# Design review of a nanobody against a RidA family protein

The target was a RidA family protein from Alphaproteobacteria, possibly a single domain of it. The site comprised a helix, an adjoining strand and a segment near the N-terminus.

Target sequence: MLEPISPNPESDAKLAYSQGMVVRGETRTLYISGQVAADAAGQVAPDFEGQVRQVWTNLIGVLSAANMKVTDLIKVTAFLTDTKDFPVYVKLRAEFLSGHKPTSTLLVVSALARPEWKIEVEAVAVSTSG

Starting nanobody (VHH): QVQLQESGGGLVQPGGSLRLSCAASGLTDLIGAMGWFRQAPGKEREFVAMIDWVFGSTDYADSVKGRFTISRDNGKNTVYLQMDSLKPEDTAVYYCAAREFDPLRQELNEKFASWGQGTQVTVSS

The two are predicted to dock like this:
Amino acid sequence: MLEPISPNPESDAKLAYSQGMVVRGETRTLYISGQVAADAAGQVAPDFEGQVRQVWTNLIGVLSAANMKVTDLIKVTAFLTDTKDFPVYVKLRAEFLSGHKPTSTLLVVSALARPEWKIEVEAVAVSTSG
Amino acid sequence: QVQLQESGGGLVQPGGSLRLSCAASGLTDLIGAMGWFRQAPGKEREFVAMIDWVFGSTDYADSVKGRFTISRDNGKNTVYLQMDSLKPEDTAVYYCAAREFDPLRQELNEKFASWGQGTQVTVSS
């Protein structure tokens, strides 16, 4: 169903993500738009940790609306605005993923669409069940 | 790379105090934790204290709890070790160390990989 792929299994076992994932069989594929740090009221936390928690809450909300779970994630792309935030992000990401290792791209960009946004996350998920 | 430079070592009497500083330079944006280790003559290097960048939590070796305090400058790449109630057993070379985010692994390194050159602390009457 979901098969993690590693060209170098011993060294790749140390990664917080999978190098690749193969999807087999009949599936539903969910493409998740970039989630930003705004809550339902449009409020954005002033600190990076608060923004990460809101982005992942929003992402999980999209998964839930599709009857999917975090373990259905196959690709996560995170856009940060400051390299100093990487250690905080990867610790919080690990908390939300609970040992699940989707494929991952992690970037710093010069800006997001609003200057107060410190993080945006887009993703792809797949499930075999409705 | 992160470069670390300790300062503040010296000679002090038992019961006295010293404050060590460690300034980080280079690729400091990748630092996820900093700490202090020490090595007495003829002994293995041992952990003293650390401070985590993620949530600011601190950890101490049992032998220094209540006497030593680790702290960091707000917005700067400097950590301090305040050493109070010093004992002759605290005599050692004190090393600053850092744990860095690894961009390829997308994870904070488990081990301290960047080290300073050390600063001597001597507690003697």

Structures and effects on binding were all computed, not measured. Each trial altered the parent sequence, meaning the best design up to that point. Numbering is sequential along each chain and follows no antibody scheme.

## The CDR loops across the site

Trial 1 made the swaps Val54→Phe/Arg105→Asp. In CDR2, Val54 had rested against target Pro87, Val88 and Lys91; in CDR3, Arg105 had touched target Leu15 and hydrogen-bonded to the Lys14 and Ala16 backbones. The pair was predicted to impair binding. No reliable pose emerged to explain why.

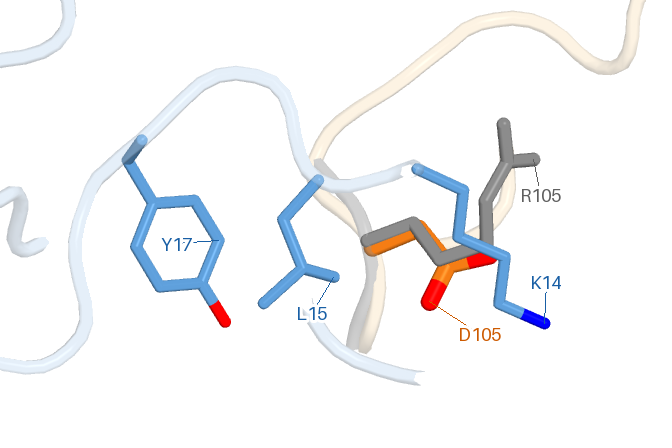
Arg105→Asp beside target Lys14, Leu15 and Tyr17, with the old side chain gray, the new one orange and target residues blue. In every panel, a dashed line is a polar contact in that particular model; the discussion ignores those that don't recur across predictions.

Trial 2 tested Gly32→Phe/Gln106→Tyr. Gly32, in CDR1, had grazed target Pro87, while Gln106, in CDR3, had contacted target Tyr17 and Leu106 and hydrogen-bonded to Arg93 and Ser104. Predicted binding held level, so the parent sequence stayed. Both rings found packing, but losses elsewhere, including binder Asp52's salt bridge to target Lys91, may have offset it.

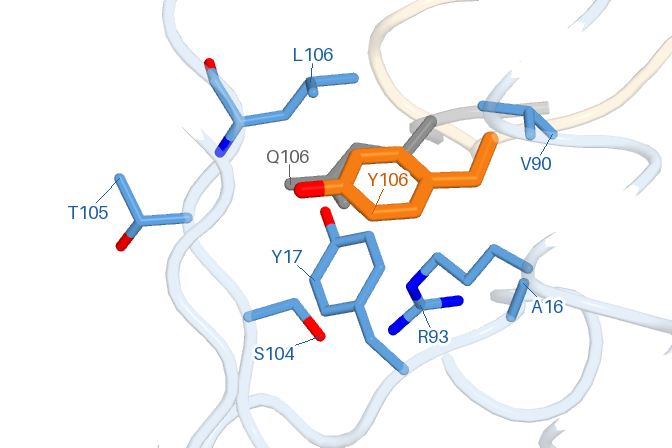
Gln106→Tyr among target Tyr17, Val90, Arg93, Ser104 and Leu106.

In trial 3, Leu30→Val/Gly32→Val changed CDR1 residues that had both brushed target Pro87, with Leu30 also near target Phe86. The modelled interface deteriorated. Without a dependable pose, neither swap could be singled out.

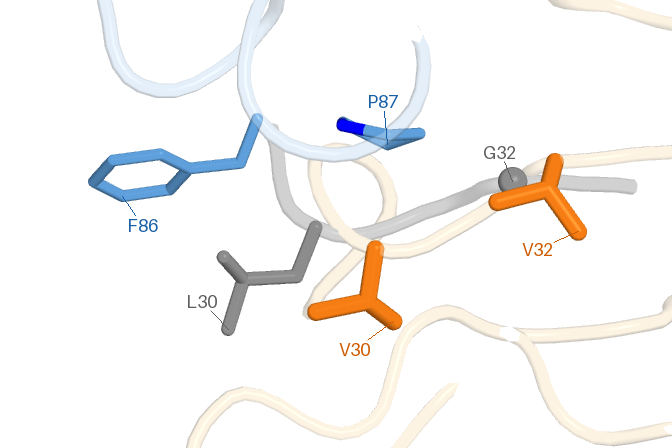
Leu30→Val/Gly32→Val near target Phe86 and Pro87.

Trial 4 combined Gly32→Val/Arg105→Trp, replacing the glycine near target Pro87 and the arginine along target Lys14 to Ala16. This was predicted to impair binding, and the binder's placement became uncertain. Valine at 32, shared with trial 3, was a possible cause but was never tested alone.

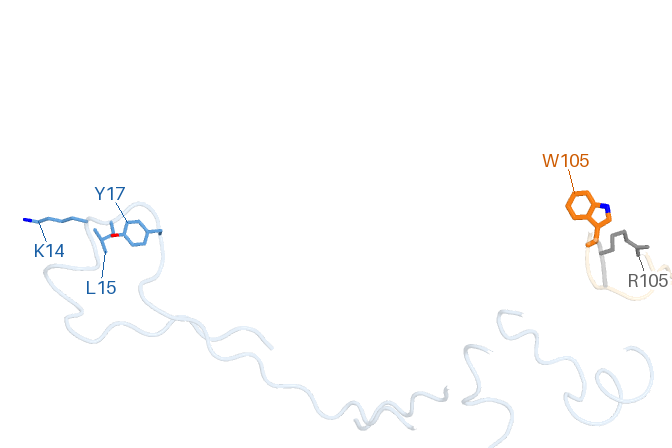
Arg105→Trp beside target Lys14, Leu15 and Tyr17.

## The N-terminal segment and the helix

Trial 5, Leu104→Phe, altered a CDR3 residue whose backbone had hydrogen-bonded to target Tyr17. The modelled interface deteriorated, leaving no trustworthy pose. Phenylalanine has the same backbone groups, so its ring may have disturbed how the loop sat.

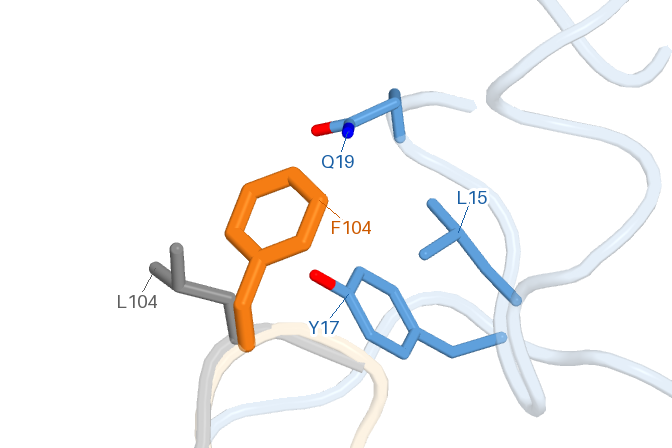
Leu104→Phe near target Leu15, Tyr17 and Gln19.

Trial 6 made Arg105→Phe, removing the side chain that had bonded to target Lys14's backbone. Predicted binding was essentially unchanged, and the swap was not kept. The ring lay against target Lys14 and Leu15 while the backbone bond to Ala16 survived, suggesting that packing could replace arginine's hydrogen bond.

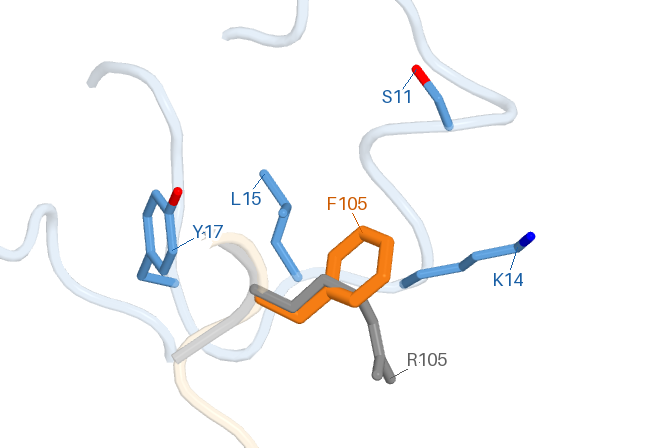
Arg105→Phe with target Ser11, Lys14, Leu15 and Tyr17.

Trial 7 introduced Asp29→Val in CDR1. The aspartate had hydrogen-bonded to target Thr83 and formed a salt bridge with Lys84, though close to the like-charged Asp82. The swap was predicted to impair binding. No convincing pose remained, perhaps because a branched, nonpolar side chain suited this polar patch poorly.

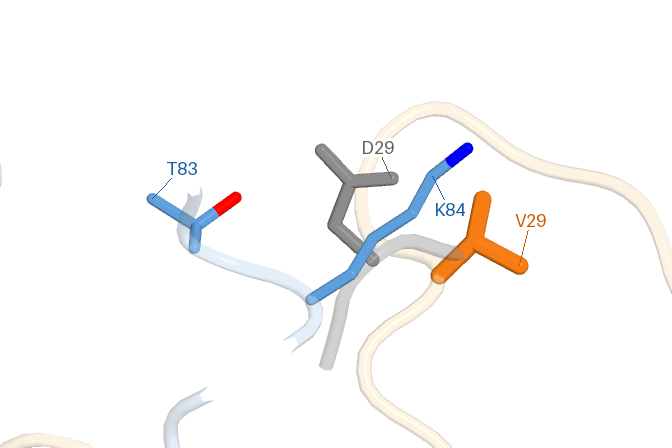
Asp29→Val beside target Thr83 and Lys84.

Trial 8 altered CDR3 with Phe101→Met/Arg105→Leu/Glu107→Lys/Leu108→Phe. Phe101 had contacted target Phe86, Val90 and Leu106, and Arg105 had followed target Lys14 to Ala16. Glu107 had touched target Ala16, and Leu108 had just reached target Val90 and Lys91. The modelled interface improved, and this became the parent sequence.

Met101 covered target Phe86, Pro87 and Val90, and Phe108 met target Pro87 and Lys91. Leu105 lay against target Lys14 and Leu15, while Lys107 took over the hydrogen bond to target Lys14's backbone. Fuller nonpolar coverage of the helix plausibly helped, although no single swap could be credited.

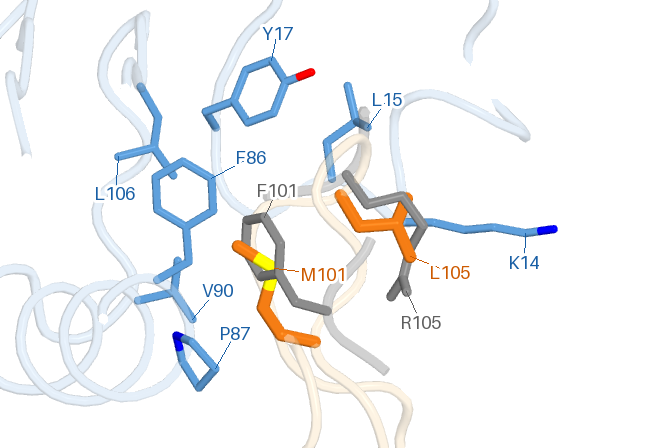
Phe101→Met/Arg105→Leu with target Lys14, Leu15, Phe86, Pro87 and Val90.

## Between the helix and the strand

Trial 9 tried Gln106→Glu, where glutamine had touched target Tyr17, Arg93 and Leu106 and hydrogen-bonded to Arg93 and Ser104. The prediction hardly moved, and the parent sequence stood. Glutamate formed a salt bridge with target Arg93, but the cost of removing water from a charge may have cancelled the gain.

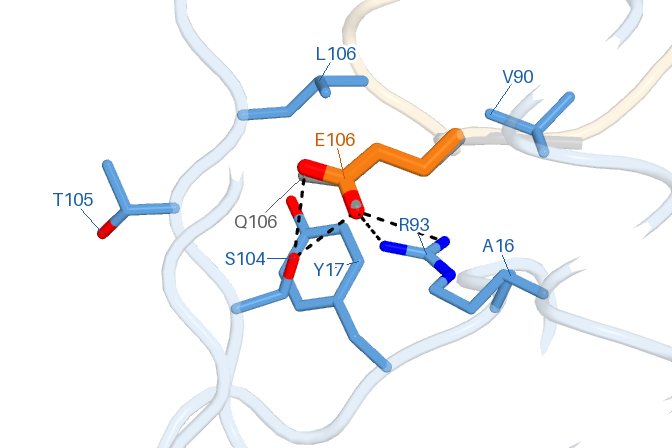
Gln106→Glu among target Tyr17, Arg93, Ser104 and Leu106.

Trial 10 replaced the same hydrogen-bonding residue through Gln106→Met. Binding was predicted to stay about the same, so glutamine remained. Methionine fitted against target Tyr17, Arg93, Ser104 and Leu106, apparently trading hydrogen bonds for packing of similar worth.

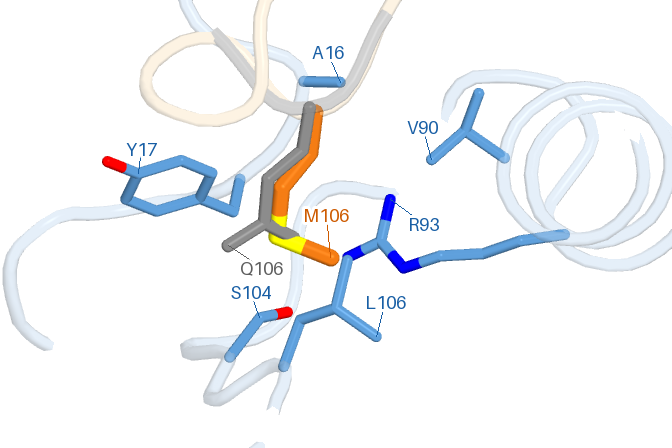
Gln106→Met among target Tyr17, Val90, Arg93, Ser104 and Leu106.

## Around target Pro87 and Lys14

Trial 11 made Gly32→Tyr/Phe112→Tyr, at CDR1 and CDR3 positions that had no stable target contact in the parent sequence. The pair was predicted to improve binding and was carried forward. Tyr32 only skimmed target Pro87, Tyr112 made no lasting contact, and binder Lys107 gained packing against target Lys14. These contacts explained little; an effect on loop shape was possible.

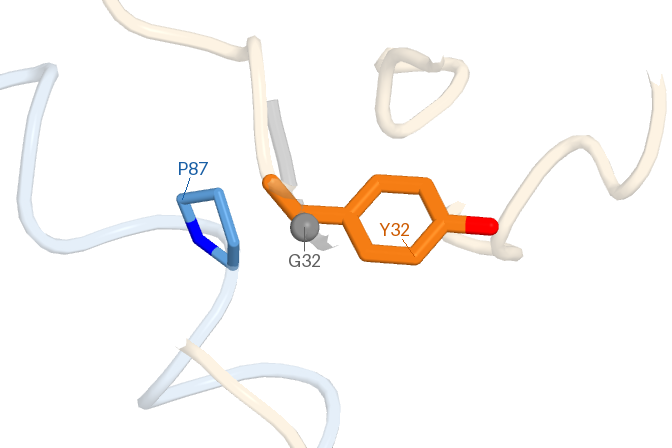
Gly32→Tyr near target Pro87.

Trial 12 tested Leu105→Asp/Phe108→Ile. Leu105 had rested on target Lys14 and Leu15, and Phe108 on target Pro87, Val90 and Lys91. The modelled interface deteriorated. Ile108 retained those partners, whereas Asp105 kept only its backbone bond to target Ala16, and binder Val54 and Lys107 lost some packing. Aspartate may have been too short, though its effect was not isolated.

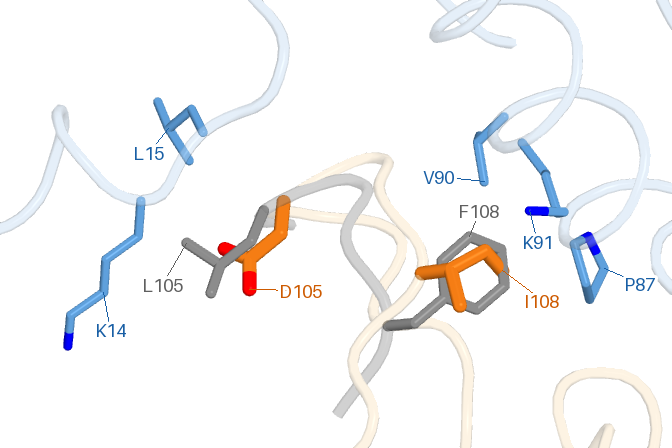
Leu105→Asp/Phe108→Ile with target Lys14, Leu15, Pro87, Val90 and Lys91.

Trial 13 changed CDR2 with Val54→Tyr/Phe55→Gly. Both residues had leaned on target Lys91; Val54 had also bonded to it through the backbone and touched target Pro87 and Val88. The swaps were predicted to impair binding severely. Tyr54 reached target Lys84's backbone, but neither position still held Lys91, a likely reason for the decline.

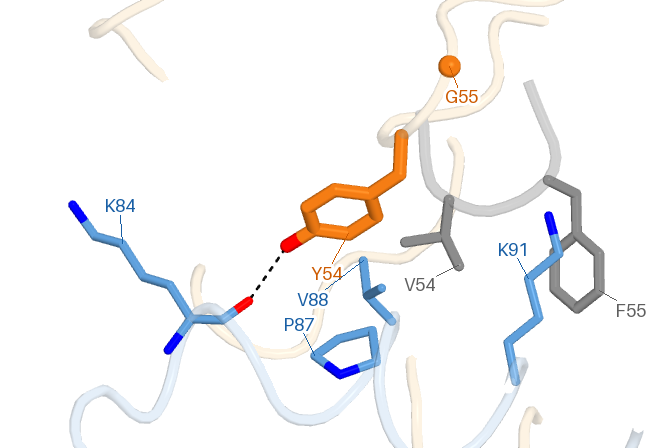
Val54→Tyr/Phe55→Gly beside target Lys84, Pro87, Val88 and Lys91.

In trial 14, Asp29→Asn/Leu105→Glu replaced the aspartate against target Thr83 and Lys84 and the leucine against target Lys14 and Leu15. Predicted binding was comparable, and neither swap was adopted. Both new residues preserved that packing. This suggested that position 29 did not need a charge, and that 105 could tolerate an acid long enough to pack.

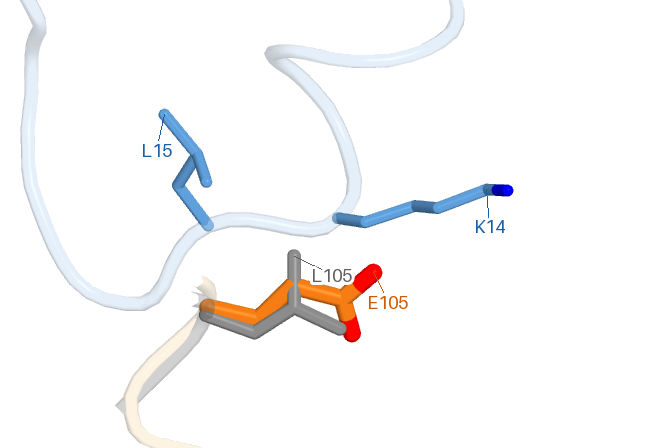
Leu105→Glu beside target Lys14 and Leu15.

## The strand and the flanks of the helix

Trial 15 applied Gln106→Met to the parent sequence now carrying Tyr32 and Tyr112. Glutamine had contacted target Tyr17 and Leu106 and hydrogen-bonded to Arg93 and Ser104. The modelled interface improved, and the swap was kept. Methionine reached target Val90 as well as its partners from trial 10. The tyrosines may have subtly repositioned CDR3, letting a previously neutral swap fit more closely.

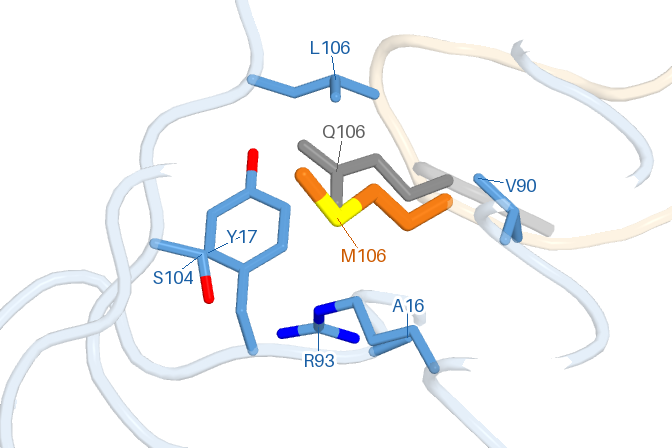
Gln106→Met with target Tyr17, Val90, Arg93, Ser104 and Leu106.

Trial 16, Phe55→Trp, enlarged the ring lying against target Lys91. The modelled interface deteriorated sharply. Tryptophan still touched that lysine, so the contacts did not account for the result.

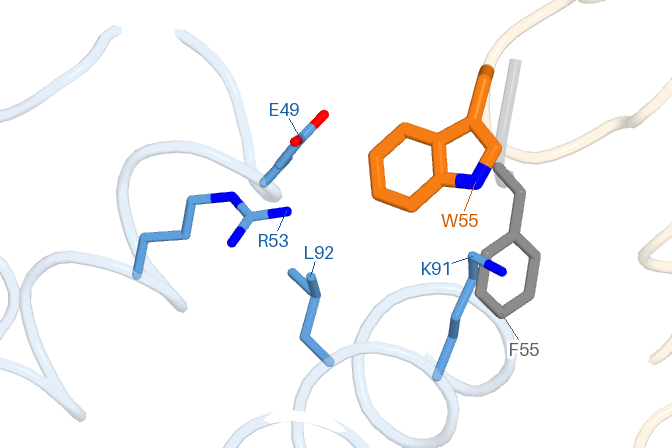
Phe55→Trp near target Glu49, Arg53, Lys91 and Leu92, with the old binder overlaid on the new pose.

Trial 17 made Asp29→His, where aspartate had sat against target Thr83 and Lys84. This was predicted to impair binding greatly. Histidine added contact with target Phe86, but binder Leu30 lost it, Met101 left target Pro87, and Val54 lost its bond to target Lys91. The bulkier ring probably shifted the binder along the helix.

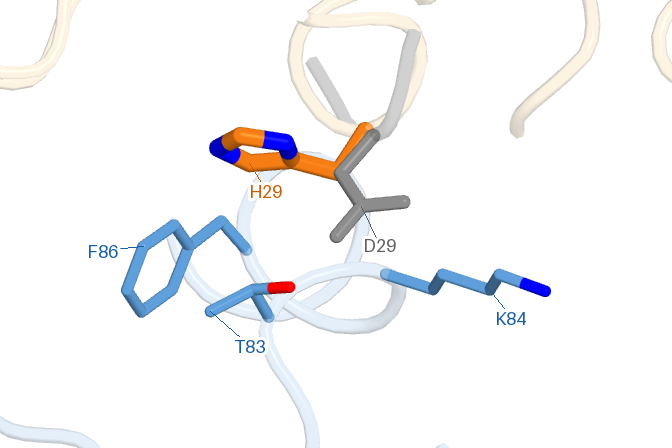
Asp29→His beside target Thr83, Lys84 and Phe86.

Trial 18, Phe55→Asp, put an acid in place of the ring against target Lys91. The modelled interface deteriorated markedly. A salt bridge to that lysine formed, but binder Val54's backbone bond to it vanished, as did Leu30's contact with target Phe86. An exposed charge pair seemingly could not replace the phenyl ring's fit.

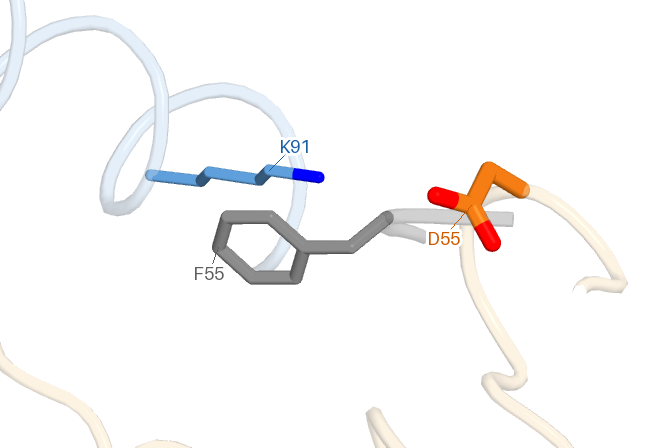
Phe55→Asp beside target Lys91, with the old binder overlaid on the new pose.

## The whole interface

The best design came from trial 15 and carried Gly32→Tyr/Phe101→Met/Arg105→Leu/Gln106→Met/Glu107→Lys/Leu108→Phe/Phe112→Tyr. Together these swaps were predicted to improve binding greatly over the start, with a confidently modelled interface.

Final sequence: QVQLQESGGGLVQPGGSLRLSCAASGLTDLIYAMGWFRQAPGKEREFVAMIDWVFGSTDYADSVKGRFTISRDNGKNTVYLQMDSLKPEDTAVYYCAAREMDPLLMKFNEKYASWGQGTQVTVSS

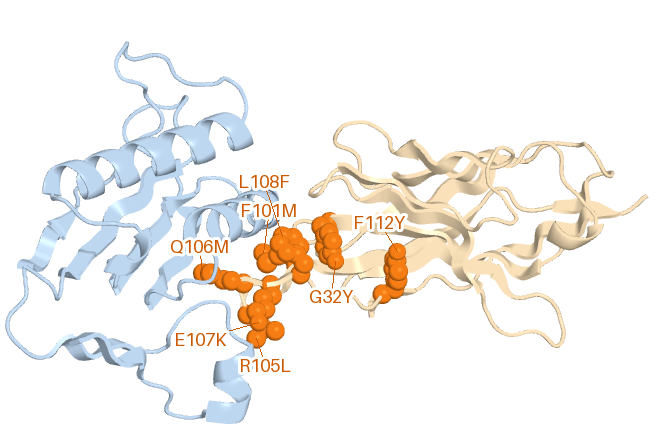
The final complex, with the target pale blue, the binder pale orange and side chains that differ from the start as orange spheres.

The predictions favored a largely nonpolar CDR3 face: Met101 and Phe108 over the target helix, and Met106 between target Tyr17, Val90 and the strand. Along the target's N-terminal segment, they favored backbone hydrogen bonds from binder 104 and 105, a side chain at 105 long enough to pack, and Lys107. Elsewhere on the binder they preferred a small polar residue at 29, Val54 and Phe55 against target Lys91, and the Tyr32 and Tyr112 pair. Of the retained swaps, only Met106 was tested alone.

The predictions argued against valine or histidine at binder 29, phenylalanine at 104, and tryptophan or aspartate at 55. Valine at 32, aromatics at 54 and aspartate at 105 also fared poorly, though they were tried only in combinations. Neither new salt bridge, to target Lys91 or Arg93, improved predicted binding; the models favored well-fitted packing that preserved the backbone hydrogen bonds to target Ala16, Tyr17 and Lys91.